# Varying an antibody Fv against the CUB domain of pig AWN

The target is the CUB domain of carbohydrate-binding protein AWN from Sus scrofa: CGGVLRDPPGKIFNSDGPQKDCVWTIKVKPHFHVVLAIPPLNLSCGKEYVELLDGPPGSEIIGKICGGISLVFRSSSNIATIKYLRTSGQRASPFHIYYYAD

The starting binder is an antibody Fv: VH: EVQLVQSGAEVKKPGASVKVSCKASGYGSIYYNWHWVRQAPGQGLEWIGGIYTPIEDPKYRRKFQGRVTMTADTSTSTVYMELSSLRSEDTAVYYCTRDTFERFHRYLEYWGQGTLVTVSS VL: DVQVTQSPSSLSASVGDRVTITCRSSQSLVNENGVNLLSWYLHKPGKAPQLLIYGASTRASGVPDRFSGSGSGTDFTLTISSLQPEDFATYYCLQLLQDPLTFGQGTKVEIK

Folding the sequences together gives this model.
Amino acid sequence: CGGVLRDPPGKIFNSDGPQKDCVWTIKVKPHFHVVLAIPPLNLSCGKEYVELLDGPPGSEIIGKICGGISLVFRSSSNIATIKYLRTSGQRASPFHIYYYAD
Amino acid sequence: EVQLVQSGAEVKKPGASVKVSCKASGYGSIYYNWHWVRQAPGQGLEWIGGIYTPIEDPKYRRKFQGRVTMTADTSTSTVYMELSSLRSEDTAVYYCTRDTFERFHRYLEYWGQGTLVTVSS
Amino acid sequence: DVQVTQSPSSLSASVGDRVTITCRSSQSLVNENGVNLLSWYLHKPGKAPQLLIYGASTRASGVPDRFSGSGSGTDFTLTISSLQPEDFATYYCLQLLQDPLTFGQGTKVEIK
């Protein structure tokens, strides 16, 4: 799970596996922005969540999501990061997140 | 920068259908969460429903379920709302809008100019 | 469904007056990130709605600083510190916490 992704449009897929945390970094051409389209995730709130970062890993967290409604996020630069985190013992819920350049 | 341009005014008879279009111009992806809101004469703003275009997932307010259909055409950057079995109380100005999610916040920043739909016998 | 109720339904005011409009939600509008998903809009006949305030208290870009929002949870207030001629309009709060999205019934601000 995780990795660096460069060629929008595309998607990431989360599934149950050995890794507790997964990190996807989306990089698009300079002067373009990353658009993340996040469907309702139906995660176990309090036990797993997605963090959205406006930039590379370590950047400002601009959203923390476990469920709710559909969202679209547009990055301020050409890089955005998706982190999936869960507590020990929690099975990872499957989901997709879609990414585009804008 | 982002402009939403809606189709023109419509006059319909009761029982007919109307399809309103909303085209995003400038640049940018149609892949957003889109909403339709109306205002009938003497009434407030009312959310009708929306469509999440990345997976074409429409959601409708319960009172419109069964008579409204929301779709998108990605090739033309256009979203549509079709309302069937029109009644006189469906006379309203219909707006499209696109939601924005930024820094933990969600809001409706961009709006179409509105489309007047008049239902009269 | 989340309901939001505005008060008053209408008011009459003069240029320069301080105007206060309240919005009450049937449940807390605080999301999982600790922010209030409540917005305020201005609407004039023949024009599209205009975003004024989001997140209960953050002014949208280009909105004059005479507009301010406050409140948290279930109780919210829009304040216009000194009413201007262009501010005579109908104002709406909107909750964006969950579908269906719901507007308050509106507050019409009329010239006295």
């Amino acid at each position: 799970c995780g990795g660096v992704l460069r060629d929008p449009p595309g998607k990431i897929f989360n599934s149950d596996g050995p890794q507790k945390d997964c990190v996807w970094t989306i990089k698009v051409k300079p002067h373009f922005h990353v658009v993340l389209a996040i469907p309702p995730l139906n995660l176990s709130c309090g036990k797993e969540y997605v963090e959205l970062l406006d930039g590379p890993p370590g950047s400002e967290i601009i959203g923390k999501i476990c469920g709710g409604i559909s969202l679209v996020f547009r990055s301020s630069s050409n890089i955005a990061t998706i982190k999936y985190l869960r507590t020990s013992g929690q099975r990872a819920s499957p989901f997709h997140i879609y990414y585009y350049a804008d | 920068e982002v402009q939403l341009v809606q189709s023109g005014a419509e006059v319909k008879k009761p029982g007919a259908s109307v399809k309103v279009s909303c085209k995003a111009s400038g640049y940018g992806s149609i892949y957003y969460n889109w909403h339709w809101v109306r205002q009938a004469p003497g009434q407030g703003l009312e959310w009708i429903g929306g469509i999440y275009t990345p997976i074409e997932d429409p959601k409708y307010r319960r009172k419109f379920q069964g008579r409204v259909t929301m779709t998108a055409d990605t090739s033309t950057s256009t979203v549509y709302m079709e309302l069937s079995s029109l009644r006189s109380e469906d006379t309203a100005v219909y707006y499209c809008t696109r939601d924005t999610f930024e820094r933990f916040h969600r809001y409706l920043e961009y709006w179409g100019q509105g489309t007047l739909v008049t239902v009269s016998s | 469904d989340v309901q939001v109720t505005q008060s008053p339904s209408s008011l009459s005011a003069s240029v320069g007056d301080r105007v206060t409009i309240t919005c009450r939600s049937s449940q807390s509008l605080v999301n999982e990130n600790g922010v209030n998903l409540l917005s305020w809009y201005l609407h004039k006949p023949g024009k599209a709605p205009q975003l004024l305030i989001y997140g209960a208290s953050t002014r949208a870009s280009g909105v004059p600083d005479r507009f301010s929002g406050s409140g948290s949870g279930t109780d919210f207030t829009l304040t216009i510190s000194s009413l201007q001629p262009e501010d005579f309009a109908t104002y709406y709060c909107l909750q964006l916490l969950q579908d269906p999205l719901t507007f308050g019934q509106g507050t019409k601000v009329e010239i006295k």

Binder residues are marked HC (heavy chain) or LC (light chain), and all others belong to the target. Numbering runs sequentially along each chain, without an antibody numbering scheme.

The site combines hydrophobic and aromatic strand residues, including A37, I62, L71, V72 and Y100, with a loop running from C66 to S70. Charges come from E60, K64, R74 and D102. Every binding effect and structure described here is a computational prediction, not a measurement.

## 1. HC N33S and LC N33D

Problem: What happens when HC N33S in CDR-H1 is paired with LC N33D in CDR-L1?

Solution: Predicted binding is reduced. In the starting design, HC N33 hydrogen-bonds to the S70 backbone, while LC N33 lies against K64 and bonds to its backbone. The variant cannot be placed reliably on the target, so disruption of these bonds is only a possible cause.

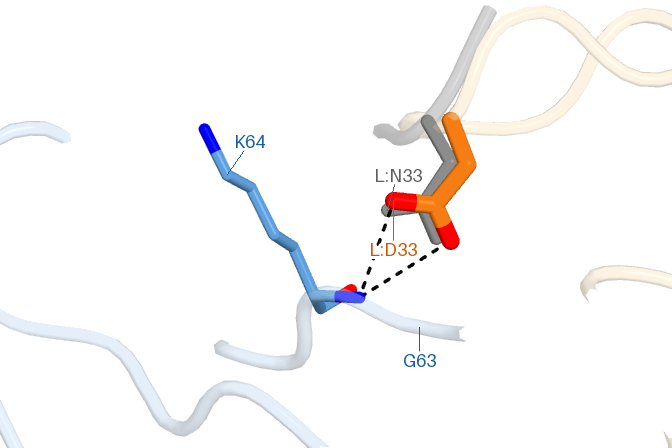
LC N33D is shown near target G63 and K64, with the old side chain gray, the new one orange and target residues blue. These views use one predicted model apiece and draw its polar contacts as dashes; the text counts only contacts that most of the models share.

## 2. HC Y31T and HC R103N

Problem: How do two smaller side chains fare, HC Y31T in CDR-H1 and HC R103N in CDR-H3?

Solution: The calculation disfavors the pair. HC Y31 rests on Y100, and HC R103 meets I62 while forming salt bridges with D54 and E60. The replacements give up an aromatic ring and a positive charge, but their contacts are uncertain and neither can be blamed alone.

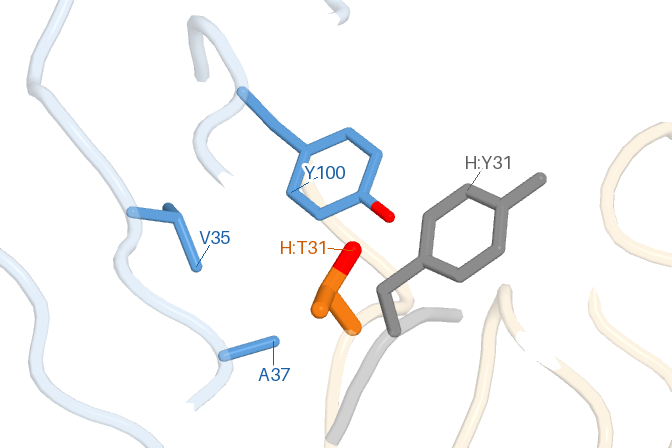
HC Y31T appears with target V35, A37 and Y100.

## 3. HC R103K

Problem: What does HC R103K, which keeps the charge, do in CDR-H3?

Solution: Predicted binding is essentially unchanged, and the starting design stays. Lysine only grazes E60 and I62, without arginine's salt bridges, and the HC G28 backbone loses its hydrogen bond to D102. Those bridges apparently add little, as is common where water competes for charged groups.

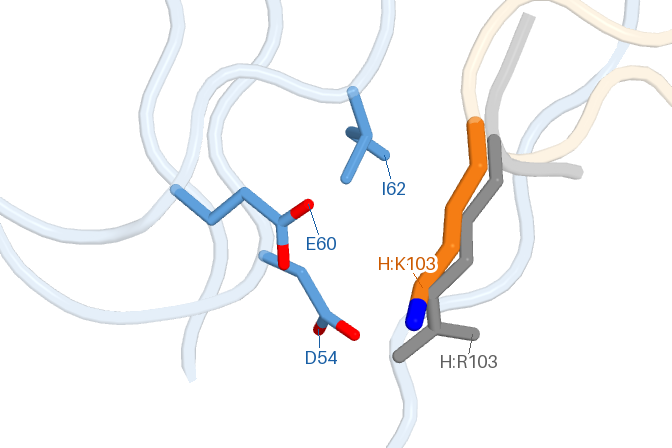
HC R103K is drawn beside target D54, E60 and I62.

## 4. HC I30K

Problem: Does adding a charge to CDR-H1 with HC I30K make a difference?

Solution: Predicted affinity is about the same, and the change is not kept. Neither residue holds a steady contact with the target. Nearby, HC Y31 gains V35 and D102, while HC G28 loses its bond to D102 and HC Y32 leaves V72, shifts that may offset one another.

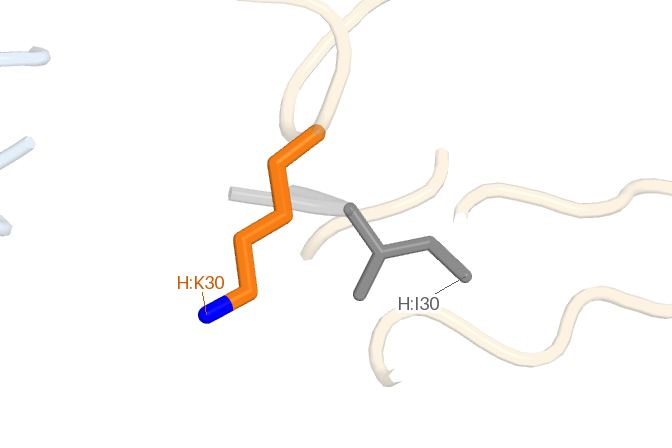
HC I30K is shown with no target residue close enough to draw.

## 5. HC F101W and HC F104H

Problem: What follows from exchanging two CDR-H3 rings through HC F101W and HC F104H?

Solution: This variant is expected to be a weaker binder. HC F101 sits on L71, while HC F104 covers I61, I62 and G63 and makes a backbone-to-backbone hydrogen bond with I62. Tryptophan is bulkier and histidine more polar, but without a dependable model of the complex the cause remains open.

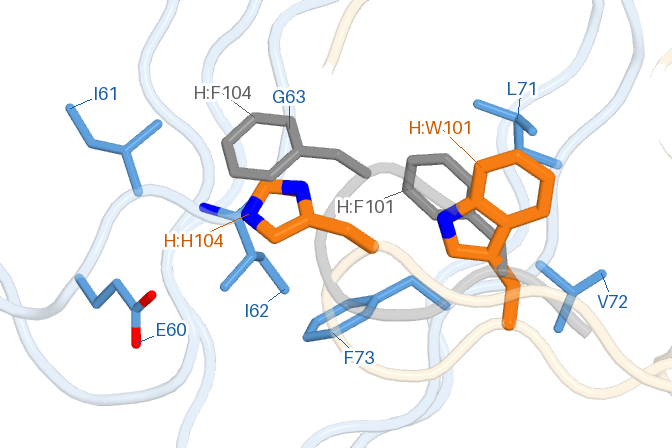
HC F101W and HC F104H appear with target residues including I61, I62, G63 and L71.

## 6. HC Y32L and LC L97H

Problem: How does HC Y32L in CDR-H1 fare together with LC L97H in CDR-L3?

Solution: The combination is expected to hurt. HC Y32 touches V72 and hydrogen-bonds to D102, whereas LC L97 only brushes I69. The variant's position on the target is unresolved, so the two effects cannot be separated here.

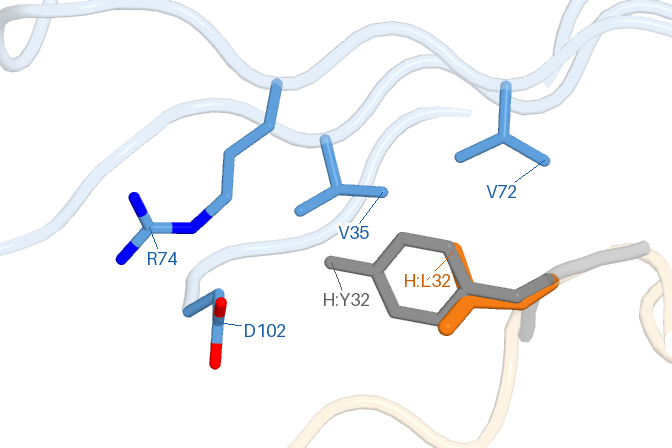
HC Y32L is shown among target V35, V72, R74 and D102.

## 7. HC Y32L

Problem: What does HC Y32L do by itself?

Solution: Predicted affinity is lower than for the starting design, so this change alone suffices for a loss. Again, no trustworthy arrangement emerges. Leucine is hydrophobic but lacks both tyrosine's flat ring and its hydroxyl, which suggests that the surface around V72 and D102 needs more than a greasy side chain.

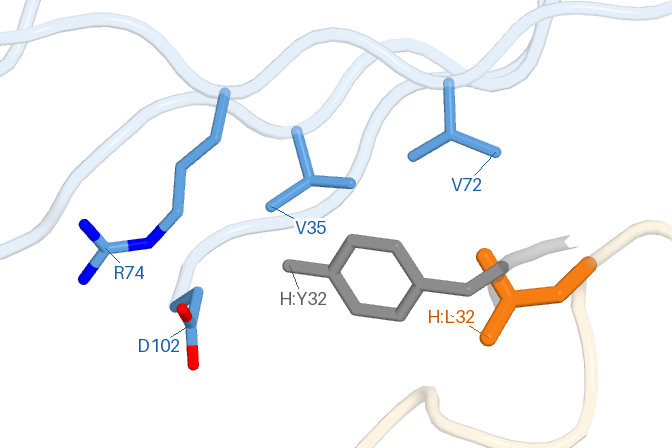
HC Y32L is drawn with target V35, V72, R74 and D102.

## 8. HC Y52L

Problem: What does the same substitution do in CDR-H2, as HC Y52L?

Solution: Predicted binding is greatly improved, and this becomes the best design so far. Tyrosine contacts A37, I38, P39 and S70 and hydrogen-bonds to the backbones of I38 and L71. Leucine keeps only P39 and S70.

CDR-H1 contacts shift too. HC S29 takes over from HC G28 in bonding to D102, HC Y31 reaches D102, and HC Y32 moves from V72 to R74. A compact nonpolar side chain beside P39 may let the Fv settle more comfortably, so more contacts at one position need not mean a better fit.

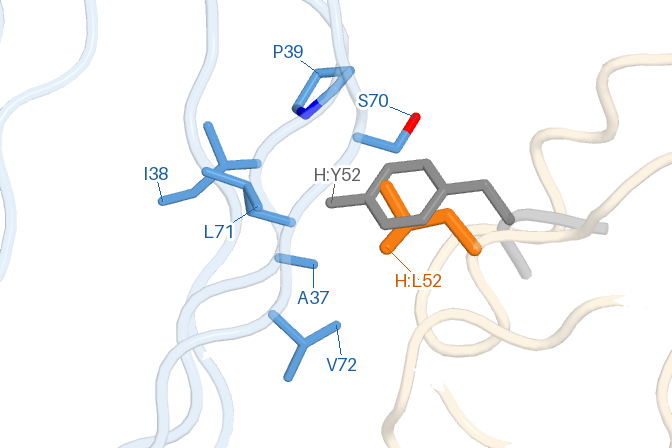
HC Y52L appears with target A37, I38, P39, S70, L71 and V72.

## 9. HC S29F and HC L52H

Problem: How does this design respond to HC S29F in CDR-H1 plus HC L52H in CDR-H2?

Solution: Predicted affinity is far lower. HC S29 hydrogen-bonds to R74 and D102, which a phenylalanine side chain cannot do. Histidine puts a polar ring where HC L52 meets P39 and S70. Either could be responsible, and the modelled complex is too uncertain to tell.

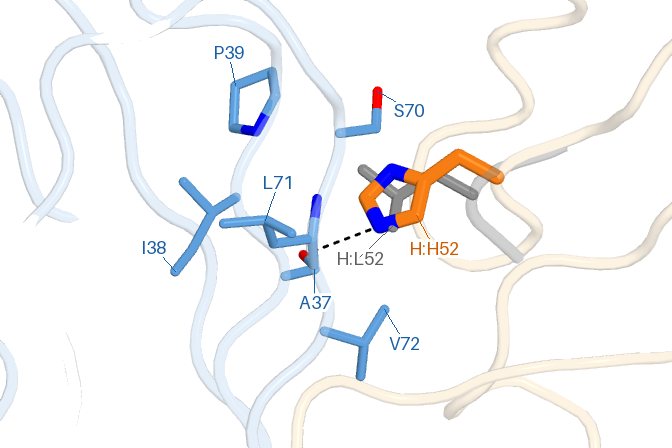
HC L52H is shown near target A37, I38, P39, S70, L71 and V72.

## 10. HC N33Y and HC P54M

Problem: What comes of two larger residues, HC N33Y in CDR-H1 and HC P54M in CDR-H2?

Solution: The variant is disfavored by the calculation. HC Y33 leans on S70 without asparagine's hydrogen bond. HC M54 still touches Y100, but loses proline's contacts with A37 and V72 and the backbone bond to Y100.

Elsewhere, HC Y27 gains D102 and HC R103 gains I62, while HC S29 releases D102 and HC L52 leaves S70. The added bulk may unsettle a close fit.

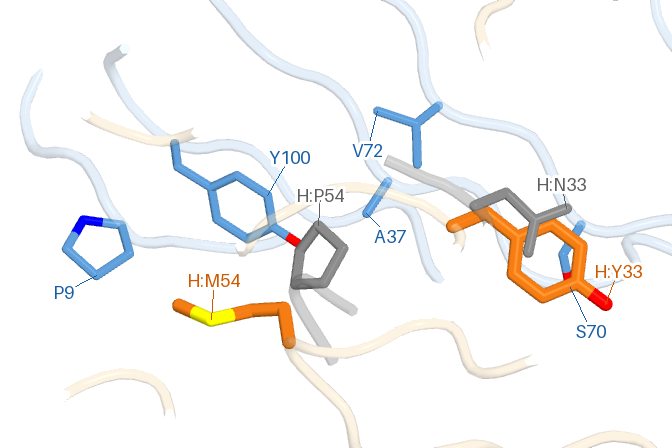
HC P54M and HC N33Y are drawn with target residues including A37, S70, V72 and Y100.

## 11. HC R103K

Problem: With HC L52 in place, what is the effect of HC R103K?

Solution: The calculation has no clear preference, so arginine stays. Its salt bridge with E60 gives way to glancing contact with E60 and I62, and HC P54 loses A37 and its bond to Y100. The bridge looks dispensable in both backgrounds, at least while the charge remains.

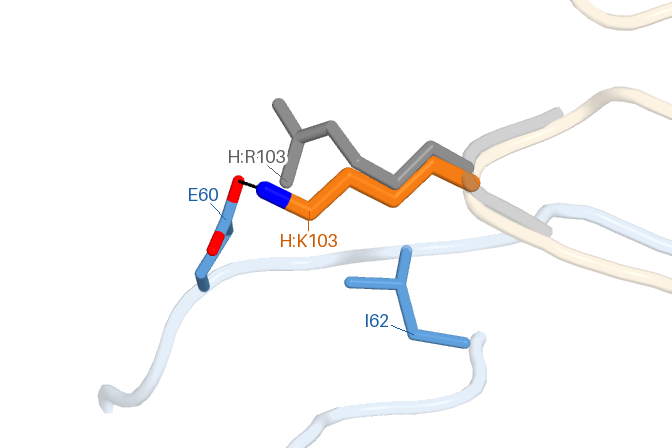
HC R103K appears beside target E60 and I62.

## 12. HC Y32K

Problem: How does a flexible, charged side chain fare in CDR-H1, with HC Y32K?

Solution: A weaker binder is expected. Tyrosine lies against R74 and hydrogen-bonds to it, whereas lysine scarcely reaches V72 and brings a like charge near R74. Since leucine is also disfavored here, the shared cause may be the loss of tyrosine's ring and hydroxyl.

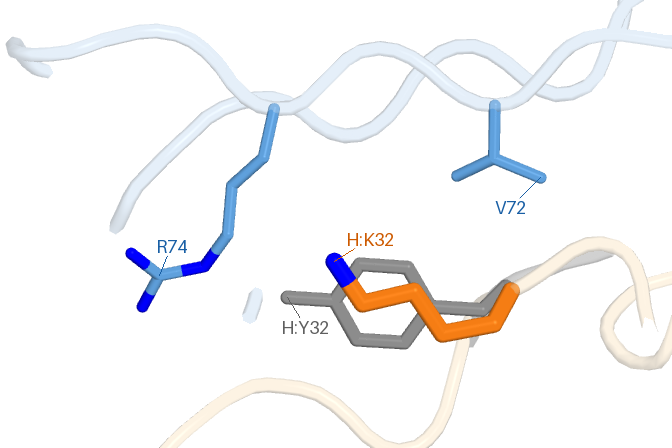
HC Y32K is shown with target V72 and R74.

## 13. HC N33V

Problem: What happens when HC N33V puts a small branched residue in CDR-H1?

Solution: Predicted affinity is higher, and the change joins HC Y52L in the best design so far. Asparagine's hydrogen bond to the S70 backbone is replaced by packing against S70 and L71. An amide must shed water to make such a bond, so valine's nonpolar contact plausibly offers the greater net gain.

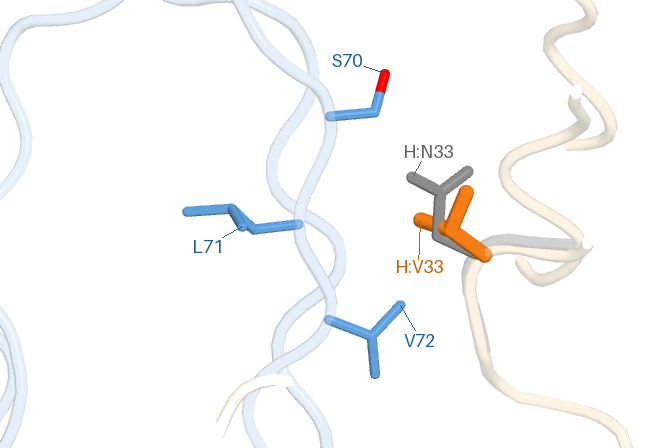
HC N33V is drawn near target S70, L71 and V72.

## 14. HC F104K

Problem: What does trading a ring for a charge do in CDR-H3, with HC F104K?

Solution: Predicted binding holds about level, and phenylalanine is retained. Lysine loses the packing on I61, I62 and G63 but keeps the backbone bond with I62, while LC N33 picks up G63. The ring seems to contribute less than its contacts suggest.

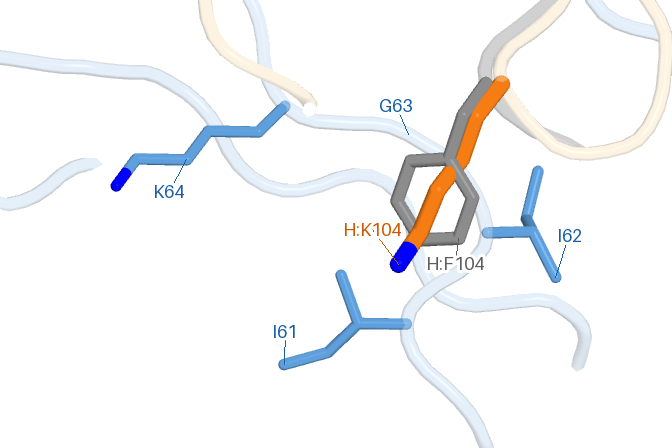
HC F104K appears alongside target I61, I62, G63 and K64.

## 15. HC W34A and HC D99L

Problem: How does HC W34A in CDR-H1 combine with HC D99L in CDR-H3?

Solution: The calculation favors the pair, and both are carried forward. Neither original residue contacts the target steadily, nor does HC A34, but HC L99 now rests on I69. HC F101 gains target L52 and F73, and LC Q98 gains G68. In exchange, HC Y32 stops packing against R74, and the bonds from HC P54 to Y100 and LC E32 to G67 disappear.

Replacing a carboxylate with leucine beside hydrophobic I69 is a plausible benefit. Removing tryptophan may also let the loops adjust, and no variant separates the two.

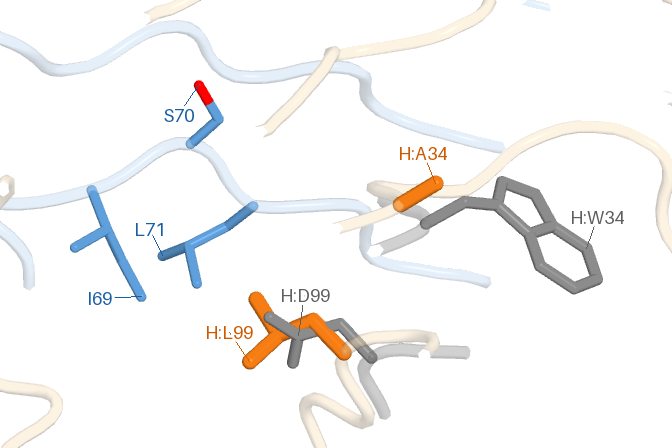
HC D99L and HC W34A are shown with target I69, S70 and L71.

## 16. HC F101H

Problem: What is the effect of a more polar ring in CDR-H3, with HC F101H?

Solution: It is expected neither to help nor to hurt appreciably, and is not adopted. Histidine keeps L71 and F73 but loses target L52. HC P54 regains its bond to Y100 and HC R106 reaches L71, while HC F104 loses its backbone bond with I62. A similarly sized ring may preserve enough of the packing.

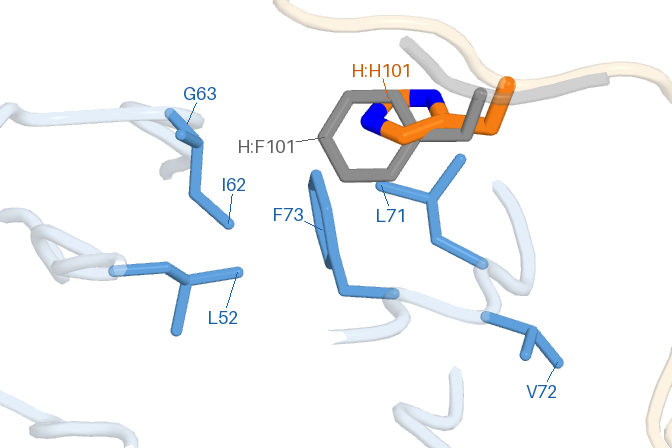
HC F101H is drawn with target residues including L52, I62, L71 and F73.

## The resulting design

The best design overall carries HC N33V, HC W34A, HC Y52L and HC D99L, and its predicted binding is far better than that of the start.

Its sequence is: VH: EVQLVQSGAEVKKPGASVKVSCKASGYGSIYYVAHWVRQAPGQGLEWIGGILTPIEDPKYRRKFQGRVTMTADTSTSTVYMELSSLRSEDTAVYYCTRLTFERFHRYLEYWGQGTLVTVSS VL: DVQVTQSPSSLSASVGDRVTITCRSSQSLVNENGVNLLSWYLHKPGKAPQLLIYGASTRASGVPDRFSGSGSGTDFTLTISSLQPEDFATYYCLQLLQDPLTFGQGTKVEIK

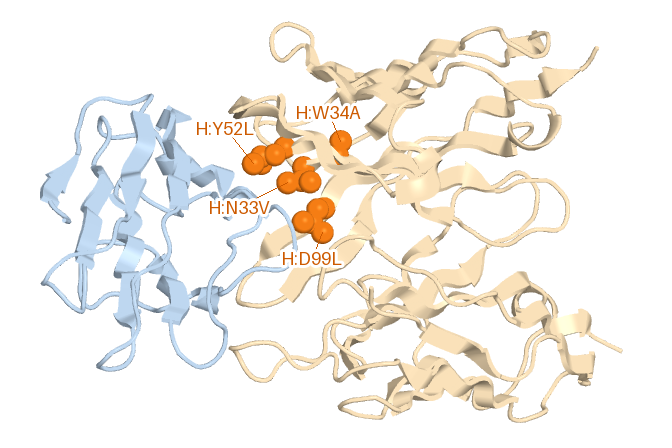
The whole final complex shows the target in pale blue, the binder in pale orange and the side chains that differ from the start as orange spheres.

## What this target wants from a binder

In the confidently modelled final complex, nonpolar heavy-chain residues carry much of the interface. HC V33, HC L99 and HC F101 cover I69, S70, L71 and F73. HC L52 and HC P54 meet A37, while HC Y31 and HC I55 rest on Y100 and Y98, respectively. Hydrogen bonds link HC S29 to D102, and HC F104, LC E32, LC N33 and LC D99 to the target backbone between I62 and G68.

The predictions favor compact hydrophobic side chains near S70: above all leucine at HC 52, then valine at HC 33, and leucine at HC 99 together with alanine at HC 34. They prefer tyrosine to leucine or lysine at HC 32, although its packing against R74 is absent from the final model. They tolerate lysine at HC 30, HC 103 or HC 104 and histidine at HC 101, without gain.

The predictions argue against the tested pairs that add bulk at HC 29, HC 33, HC 54 or HC 101, and against HC N33S with LC N33D or HC Y31T with HC R103N. Those cautions apply to the combinations, since none of their changes is tested alone.